Scientist: The target is ribonuclease VapC from Pseudomonadota, possibly just one domain of it, with this sequence: MVIDTSAIIAIAFDEPEAGSFETRIADDPVRLISAATVFETSMVLESRLGEQGGSELDLWLHRINAEIVPVSADHSDQARRAWRRYGKGRHPAGLNFGDCFAYALAKLTNEPLLFKGNDFSETDIQAVTGIEREHPNI
The binder is a nanobody, numbered straight along its chain, and it starts as: QVQLQESGGGLVQPGGSLRLSCAASGSPISDYSMGWYRQPPGKQREWVATITRYGNTYYADSVKGRFAISRDNAKNTVYLQMNDLKPEDTAVYYCNASVGLLRSWGQGTQVTVSS

Predicted complex (target, then binder):
Amino acid sequence: MVIDTSAIIAIAFDEPEAGSFETRIADDPVRLISAATVFETSMVLESRLGEQGGSELDLWLHRINAEIVPVSADHSDQARRAWRRYGKGRHPAGLNFGDCFAYALAKLTNEPLLFKGNDFSETDIQAVTGIEREHPNI
Amino acid sequence: QVQLQESGGGLVQPGGSLRLSCAASGSPISDYSMGWYRQPPGKQREWVATITRYGNTYYADSVKGRFAISRDNAKNTVYLQMNDLKPEDTAVYYCNASVGLLRSWGQGTQVTVSS
Repeated sequence: MVIDTSAIIAIAFDEPEAGSFETRIADDPVRLISAATVFETSMVLESRLGEQGGSELDLWLHRINAEIVPVSADHSDQARRAWRRYGKGRHPAGLNFGDCFAYALAKLTNEPLLFKGNDFSETDIQAVTGIEREHPNI
Repeated sequence: QVQLQESGGGLVQPGGSLRLSCAASGSPISDYSMGWYRQPPGKQREWVATITRYGNTYYADSVKGRFAISRDNAKNTVYLQMNDLKPEDTAVYYCNASVGLLRSWGQGTQVTVSS
């Protein structure tokens, strides 16, 4: 699988999907993350948690044995194609800068994408399945 | 660093009930989200239930309506009430405490549901 920022943030802040995401990551021996996604995720975590959020991300990526994939020219070209088709202001999916790199890696590797929310579901991306949607019991 | 110890596992017939306990030490659980995971024979560990530090509860679809997670911050303990147990619930059950991306795990307790 390819892991999007939205999935990591859901795990970090105990969102309803967190348990399902961790189960699916543990079940898949292929765990890819774009270097662009790592940077995006580190900015979000450090803005909310301080510098330890970035250190926790590094430890977590090591614990799950994730492969951090460099951004190549081919990734950039695929990200541009994703933006042309699904980009913010161009399509209801509204993919932003970071989304396009997660999409690009998933397309180039033919791996399903792990994400939270509906943005990528409006695209042709192959999604990781078996994510359990929770209802608040409060 | 929080340390976790599970108890209350055992052998039970289908349709029966068990209550698992997770006693925490070293830190108060009031600052942690607490969860239960299970590892069925020959399978990977899977998520079962979560209770946030604010008391919100979430369940895997396979256990929803049968299991109930609760926390007692004063006793530093988390519970999993398991009702209407089925053979597929057979697993080692692990308690988990989380903050951010940090995770602490117990040693696990065996639950066996045999017909």
Where does it sit?

Colleague: In the modelled complex, mostly on a groove between target helices. The binder's CDR3 does much of the work. Its Leu101 is buried among the target's Ile8, Ile11, Ala12, Leu57 and Trp60, and its Arg103 forms a salt bridge with the target's Glu22. At the edge, the binder's Ser33 and Ser98 hydrogen-bond to the target's Asp14, while framework residues Tyr37, Trp47 and Asp61 add further contacts. Structures and binding changes alike are a computer model's predictions, not observations, and whether any of these designs really binds is unknown.

Scientist: Take Y58V first. Tyr58, in the binder's CDR2, rests against the target's Pro16 and Glu134. Would you expect this mutation to loosen the binder's hold on the target?

Colleague: Yes, the hold is predicted to loosen, so the starting design remains the best design so far. The model finds no reliable placement for this mutant, so there are no new contacts to read. Valine is smaller and has no aromatic ring, which probably leaves Pro16 poorly covered.

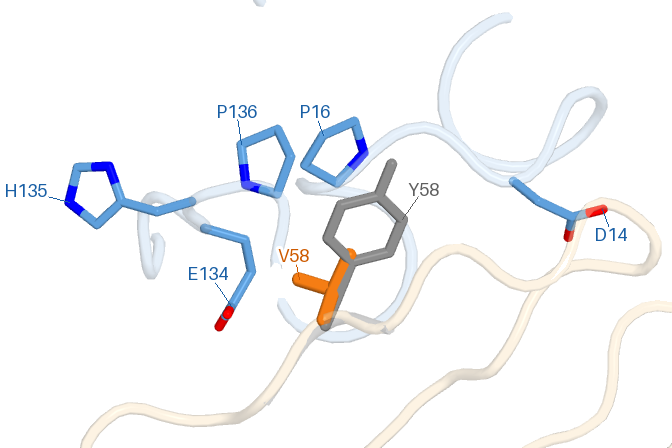
Y58V laid onto the earlier design's pose, with the old side chain in gray, the new one in orange and target residues, including Pro16 and Glu134, in blue. Only one of the repeated predictions is pictured each time, with dashes for its possible hydrogen bonds; some don't hold up in repeat predictions, and the text doesn't count them.

Scientist: And Y58S, at the same CDR2 position, where tyrosine touches the target's Pro16 and Glu134? Does it favour or disfavour binding to the target?

Colleague: It disfavours binding, by the model's prediction, and is not kept. Again no trustworthy pose emerges. Serine keeps a hydroxyl but loses the ring, so the polar group alone is probably not enough here.

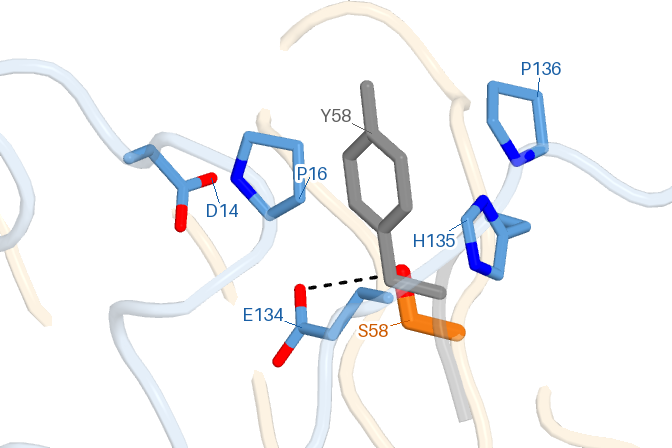
Close-up of Y58S with the target's Asp14, Pro16, Glu134, His135 and Pro136.

Scientist: Now S98D, in CDR3. Ser98 hydrogen-bonds to the target's Asp14. Will the target be bound less tightly after this mutation?

Colleague: Yes, less tightly, according to the prediction, so the starting design still stands. The mutant's pose is too uncertain to give contacts. The likely problem is charge: aspartate brings a negative group towards the target's own negative Asp14, where serine is neutral.

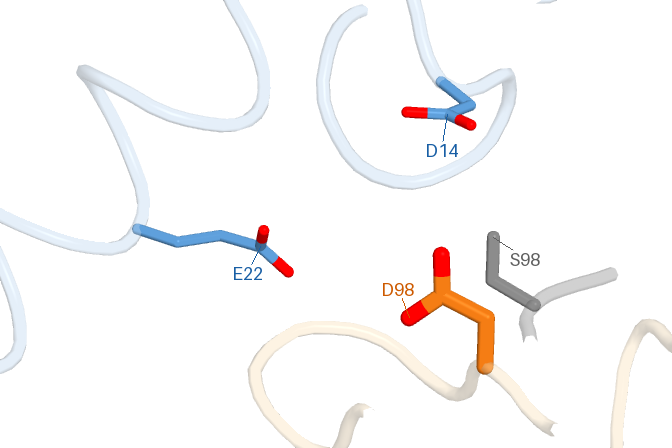
Close-up of S98D with the target's Asp14 and Glu22.

Scientist: What happens to binding when the binder carries L101G? Leu101 is the CDR3 residue packed against the target's Ile8, Ile11, Ala12, Glu56, Leu57 and Trp60, and its backbone hydrogen-bonds to Glu56.

Colleague: Binding probably deteriorates in the model's view, and the mutation is dropped. No dependable pose is found. Glycine has no side chain to fill that greasy pocket, which is probably reason enough.

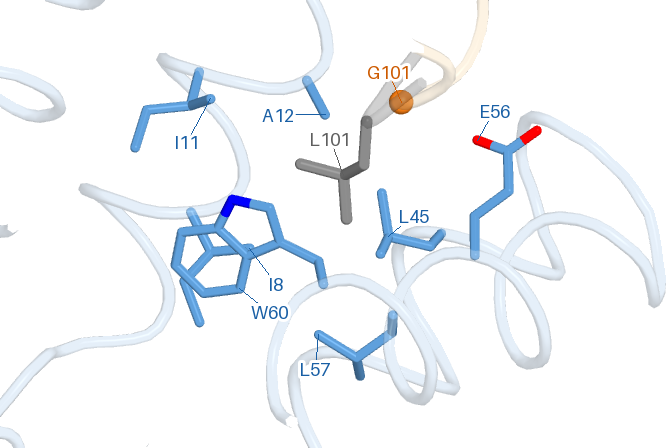
L101G laid onto the earlier design's pose, with target residues including Ile8, Ile11, Leu57 and Trp60.

Scientist: Next is S33Y, in CDR1. Ser33 packs on the target's Asp14 and hydrogen-bonds to it. Is the mutation likely to hurt the interaction?

Colleague: Yes, it is predicted to hurt it, so the starting design stays in place. The model can't place the mutant with confidence. Tyrosine also carries a hydroxyl, but it is far bulkier than serine and may not fit in the same space.

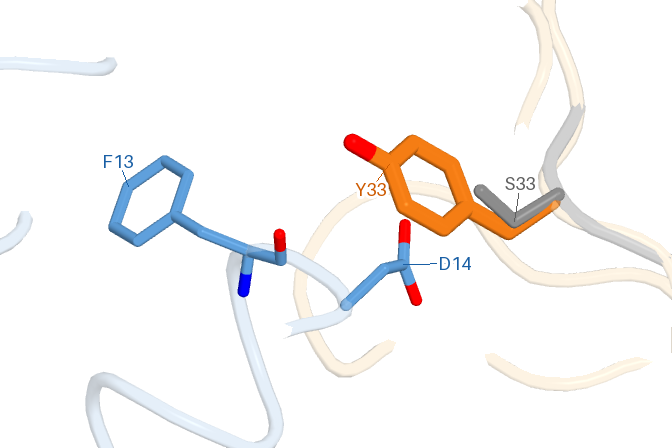
S33Y laid onto the earlier design's pose, with the target's Phe13 and Asp14.

Scientist: Assuming a G100Y mutant were built, would it beat the best design so far? Gly100, in CDR3, only grazes the target's Ile11, Ala12 and Glu56.

Colleague: Most likely, yes, and the predicted gain is large. G100Y is carried forward. Tyr100 now packs on the target's Phe13 and Leu49, probably because an aromatic side chain gives those hydrophobic residues something to rest against. The gain comes despite two losses: Thr57's hydrogen bond to the target's Asn137, and Arg103's to the backbone of the target's Ile11.

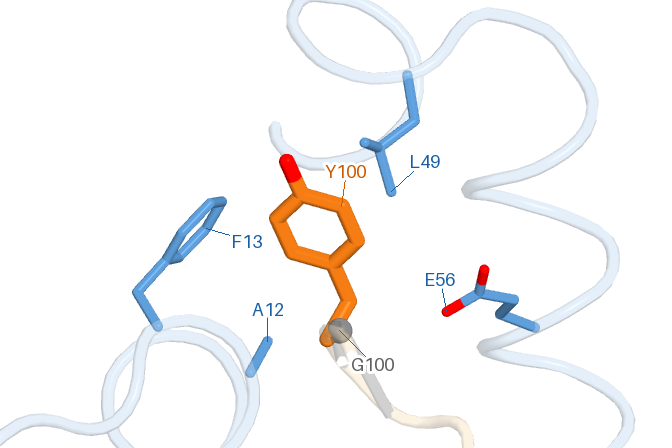
Close-up of G100Y with the target's Ala12, Phe13, Leu49 and Glu56.

Scientist: With Tyr100 in place, consider V99K next door. Val99 has only a marginal contact with the target's Glu56. Would lysine loosen the hold?

Colleague: Yes, the model expects a looser hold, so the G100Y design remains the best design so far. Lysine could in principle pair with the negative Glu56, but its contact there is as marginal as valine's was. The contacts don't explain why it does worse.

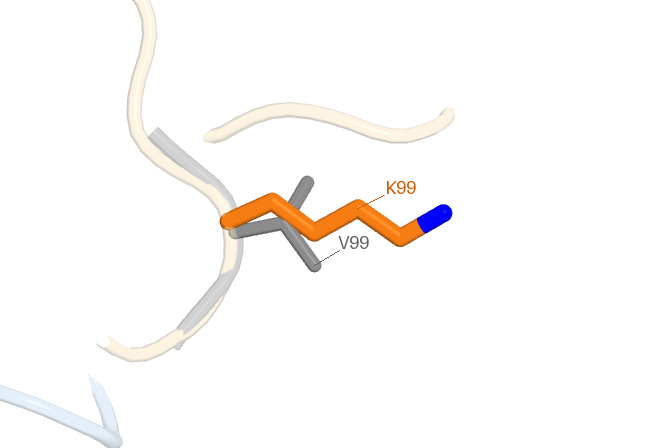
Close-up of V99K, with no target residue near enough to be drawn.

Scientist: L102R, then, also in CDR3. Leu102 packs on the target's Glu56. Does this mutation favour or disfavour binding?

Colleague: It favours binding, by a plain predicted margin, and L102R joins G100Y in the best design so far. Arg102 still packs on Glu56 and now forms a salt bridge with it. Leucine could offer that acid no charge partner, which probably accounts for the gain.

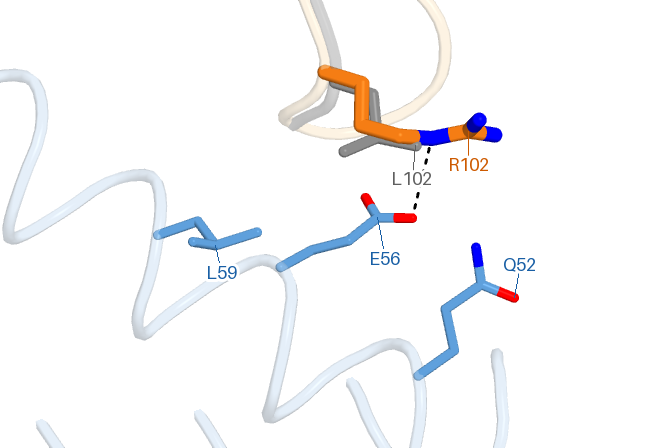
Close-up of L102R with the target's Gln52, Glu56 and Leu59.

Scientist: Back to CDR1 with S33G. Ser33 still hydrogen-bonds to the target's Asp14. Will the target be bound less tightly without that side chain?

Colleague: Yes, less tightly, the model predicts, and serine stays. Gly33 only brushes Asp14. Elsewhere, the binder's Ser98 picks up a hydrogen bond to Asp14, and Arg103 one to the backbone of the target's Ile11, yet these don't appear to make up for losing serine's hydroxyl.

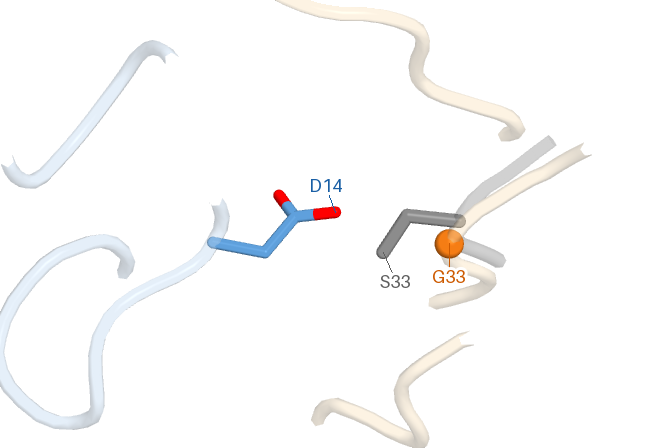
Close-up of S33G with the target's Asp14.

Scientist: What happens to binding with S33T? It keeps a hydroxyl at the position that hydrogen-bonds to the target's Asp14.

Colleague: Binding probably deteriorates, and the predicted drop is large, so serine is kept again. Thr33 barely meets Asp14, and the whole pose shifts. The binder's Tyr37 loses its hydrogen bond to the target's Glu22, and Trp47 leaves Gly19 and Thr23 for His135 and Pro136, while Thr50 reaches Ile138. Threonine's extra methyl may be more than this spot tolerates.

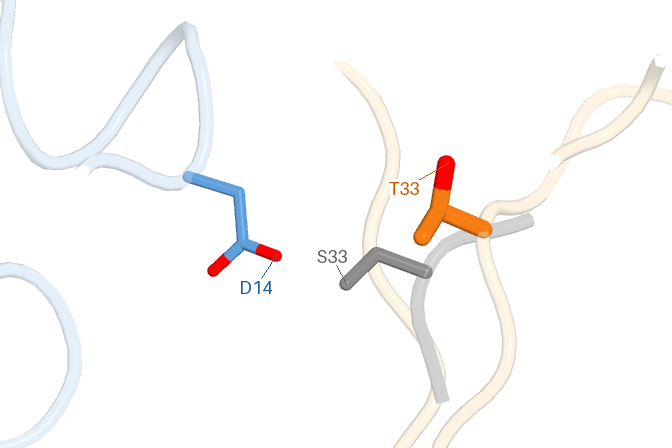
Close-up of S33T with the target's Asp14.

Scientist: Now L101F. Leu101 fills the pocket of Ile8, Ile11, Ala12, Glu56, Leu57 and Trp60 on the target, and its backbone now hydrogen-bonds to both Glu56 and Arg63. Is phenylalanine likely to hurt the interaction?

Colleague: Yes, and badly, by the model's estimate; the mutation is not adopted. No reliable pose comes out. Phenylalanine is just as greasy as leucine, so the trouble is more likely its larger, flat ring than any lack of hydrophobic character.

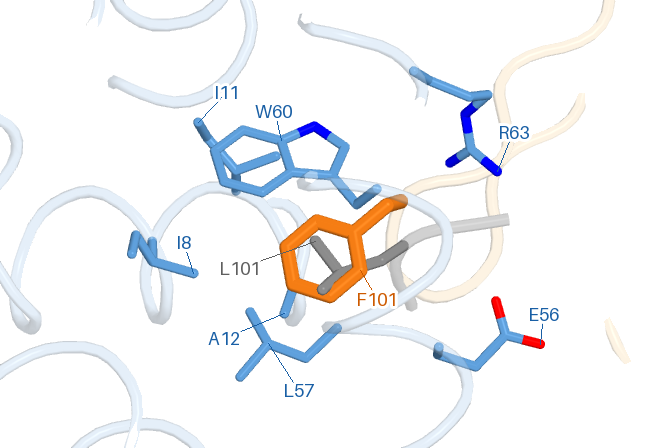
Close-up of L101F with target residues including Ile8, Ile11, Leu57, Trp60 and Arg63.

Scientist: Suppose a V99P mutant were built. Val99 makes only slight contact with the target's Glu56. Would it beat the best design so far?

Colleague: Probably not; it is predicted to fall far short, and valine stays. The model gives no pose to rely on. Since Val99 touches so little, the harm may come through the loop itself: proline is rigid and could disturb the shape of CDR3.

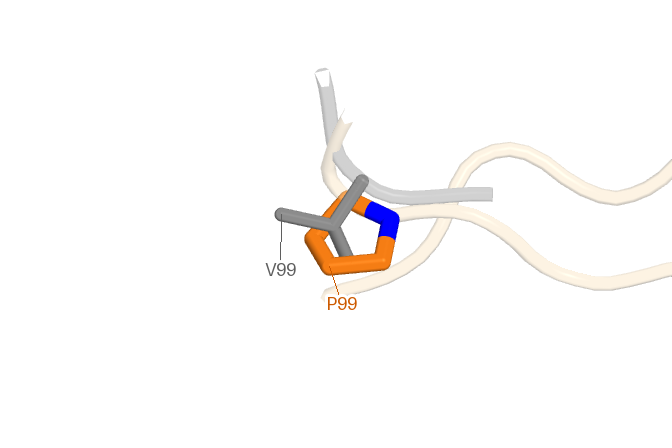
V99P laid onto the earlier design's pose, with no target residue near enough to be drawn.

Scientist: Here is a double mutant: Y100W with R103F. Tyr100 packs on the target's Phe13 and Leu49, and Arg103 forms a salt bridge with the target's Glu22. Would you expect the pair to loosen the hold?

Colleague: Yes, by a large predicted margin, so neither mutation is kept. No confident placement is available. R103F removes the positive charge that faces Glu22, which probably hurts, but the two changes came together and the share of each is unknown.

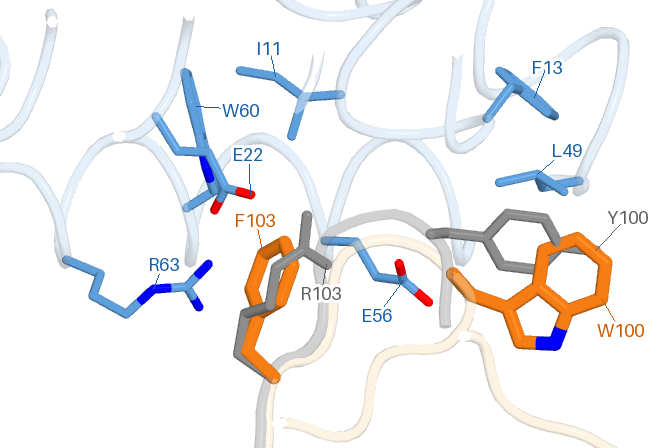
Y100W and R103F laid onto the earlier design's pose, with target residues including Phe13, Glu22, Leu49 and Arg63.

Scientist: Another pair: Y54E with Y100H. Tyr54, in CDR2, has no steady contact with the target, while Tyr100 packs on the target's Phe13 and Leu49. Does the pair favour or disfavour binding?

Colleague: It favours binding, the model predicts, by a plain margin, and both mutations are carried forward. Glu54 still has no steady contact. His100 keeps the packing on Phe13 and Leu49, perhaps because it too is aromatic. The binder's framework Glu46 also comes to rest on the target's Thr23. The contacts don't show which mutation brings the gain.

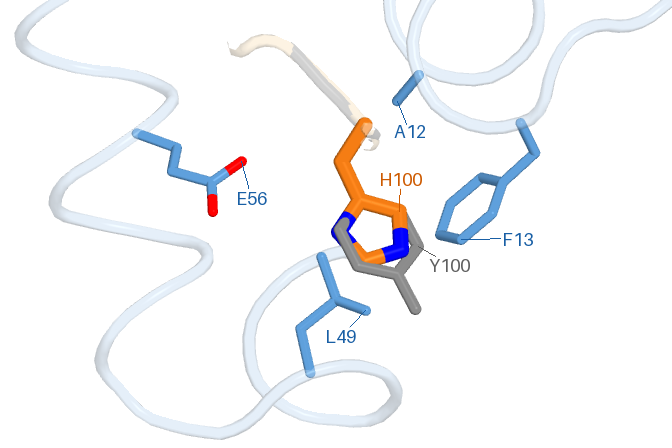
Close-up of Y100H with the target's Ala12, Phe13, Leu49 and Glu56.

Scientist: On that new background, take S33T together with Y58V. Ser33 hydrogen-bonds to the target's Asp14, and Tyr58 packs on the target's Pro16. Will the target be bound less tightly?

Colleague: Yes, much less tightly, by prediction, and both are rejected. The pose is unreliable. Each mutation was also predicted to weaken binding when tried alone on an earlier design, so a poor result together is consistent, though it can't be divided between them.

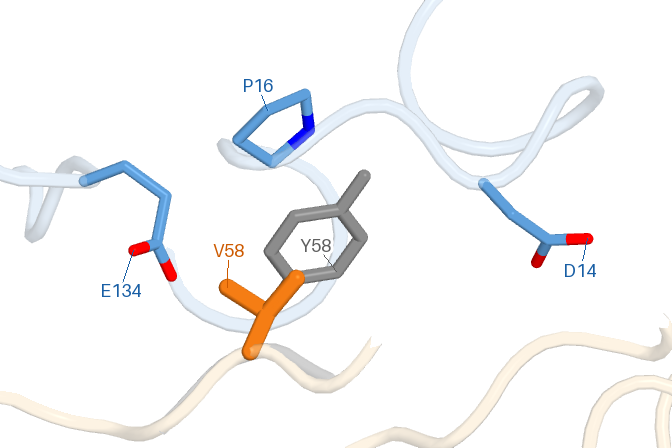
Y58V laid onto the earlier design's pose, with the target's Asp14, Pro16 and Glu134.

Scientist: What happens to binding with L101Y? Leu101 still sits in the target's pocket of Ile8, Ile11, Ala12, Glu56, Leu57 and Trp60, with backbone hydrogen bonds to Glu56 and Arg63.

Colleague: Binding probably deteriorates, with a large predicted loss, and leucine stays. Once more there is no dependable pose. Tyrosine is bigger than leucine and adds a polar hydroxyl, neither of which seems to suit a snug, greasy pocket.

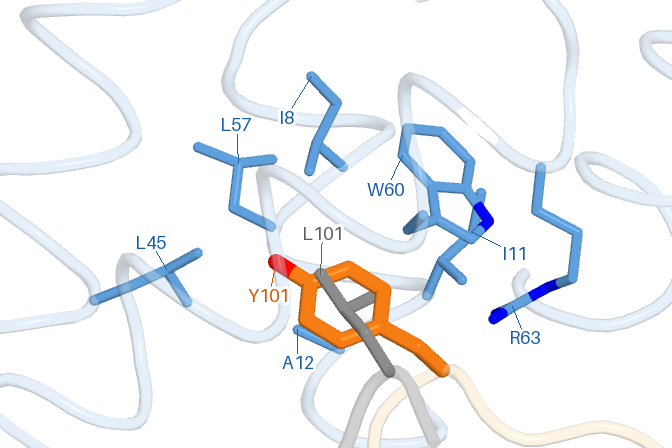
Close-up of L101Y with target residues including Ile8, Ile11, Leu45, Leu57 and Trp60.

Scientist: And T57S, in CDR2? Thr57 has no steady contact with the target in the best design so far. Is the mutation likely to hurt?

Colleague: No, the interaction probably stays about the same. With no gain predicted, threonine is kept. Ser57 has no steady contact either, which fits a level result. Glu46 loses its touch on the target's Thr23, and the binder's Arg103 comes near the target's like-charged Arg63, with little apparent effect.

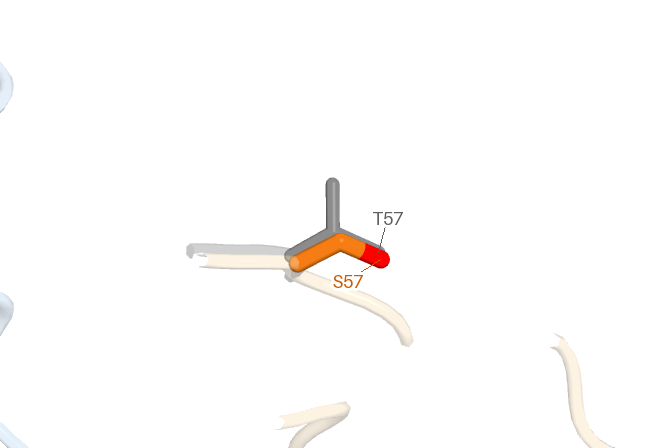
Close-up of T57S, with no target residue near enough to be drawn.

Scientist: Then Y58L, where tyrosine packs on the target's Pro16. Would this mutant, if built, beat the best design so far?

Colleague: Probably not; it is predicted to fall short, so tyrosine stays. Leu58 still packs on Pro16, but Glu46 again loses Thr23. That loss also came with T57S, which held level, so it is a weak explanation. More likely, leucine's greasy bulk doesn't replace what the aromatic ring provides.

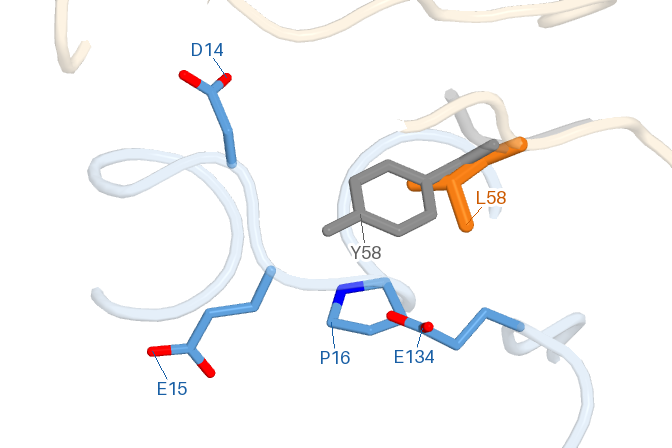
Close-up of Y58L with the target's Asp14, Glu15, Pro16 and Glu134.

Scientist: So which design comes out on top?

Colleague: The one carrying Y54E, L102R and histidine at position 100, which was glycine at the start. It is predicted to bind far better than the starting design, and its sequence is: QVQLQESGGGLVQPGGSLRLSCAASGSPISDYSMGWYRQPPGKQREWVATITREGNTYYADSVKGRFAISRDNAKNTVYLQMNDLKPEDTAVYYCNASVHLRRSWGQGTQVTVSS

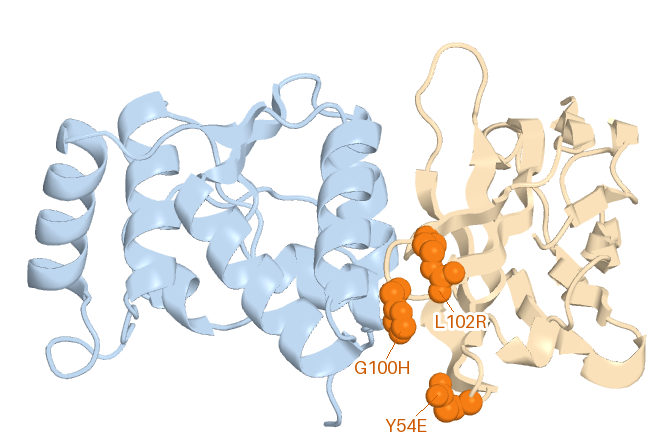
The whole final complex, with the target in pale blue, the binder in pale orange and the side chains that differ from the start as orange spheres.

Scientist: What does this target want from a binder, then?

Colleague: The predictions favor a CDR3 that fills the groove. Position 101 wants leucine: glycine is too small, and phenylalanine and tyrosine are probably too big. Position 100 wants an aromatic side chain against the target's Phe13 and Leu49. Tyrosine clearly improves on glycine there, and histidine is at least compatible, though it arrived with Y54E; tryptophan was tried only alongside R103F, so it remains unjudged.

Charge should answer the target's acids. Arginine at 102 suits Glu56, and arginine at 103 pairs with Glu22, though its value was never tested alone. A negative charge at 98, near Asp14, is best avoided.

At the edge, position 33 favors serine, small and with a hydroxyl; glycine, threonine and tyrosine all do worse. Position 58 favors tyrosine over valine, serine or leucine, so an aromatic ring beside Pro16 seems worth keeping. Position 99 is best left as valine, since lysine and proline both do worse despite its slight contact. Position 57 tolerates serine. The framework contacts from Tyr37, Trp47 and Asp61 were never varied, so their importance is still an open question.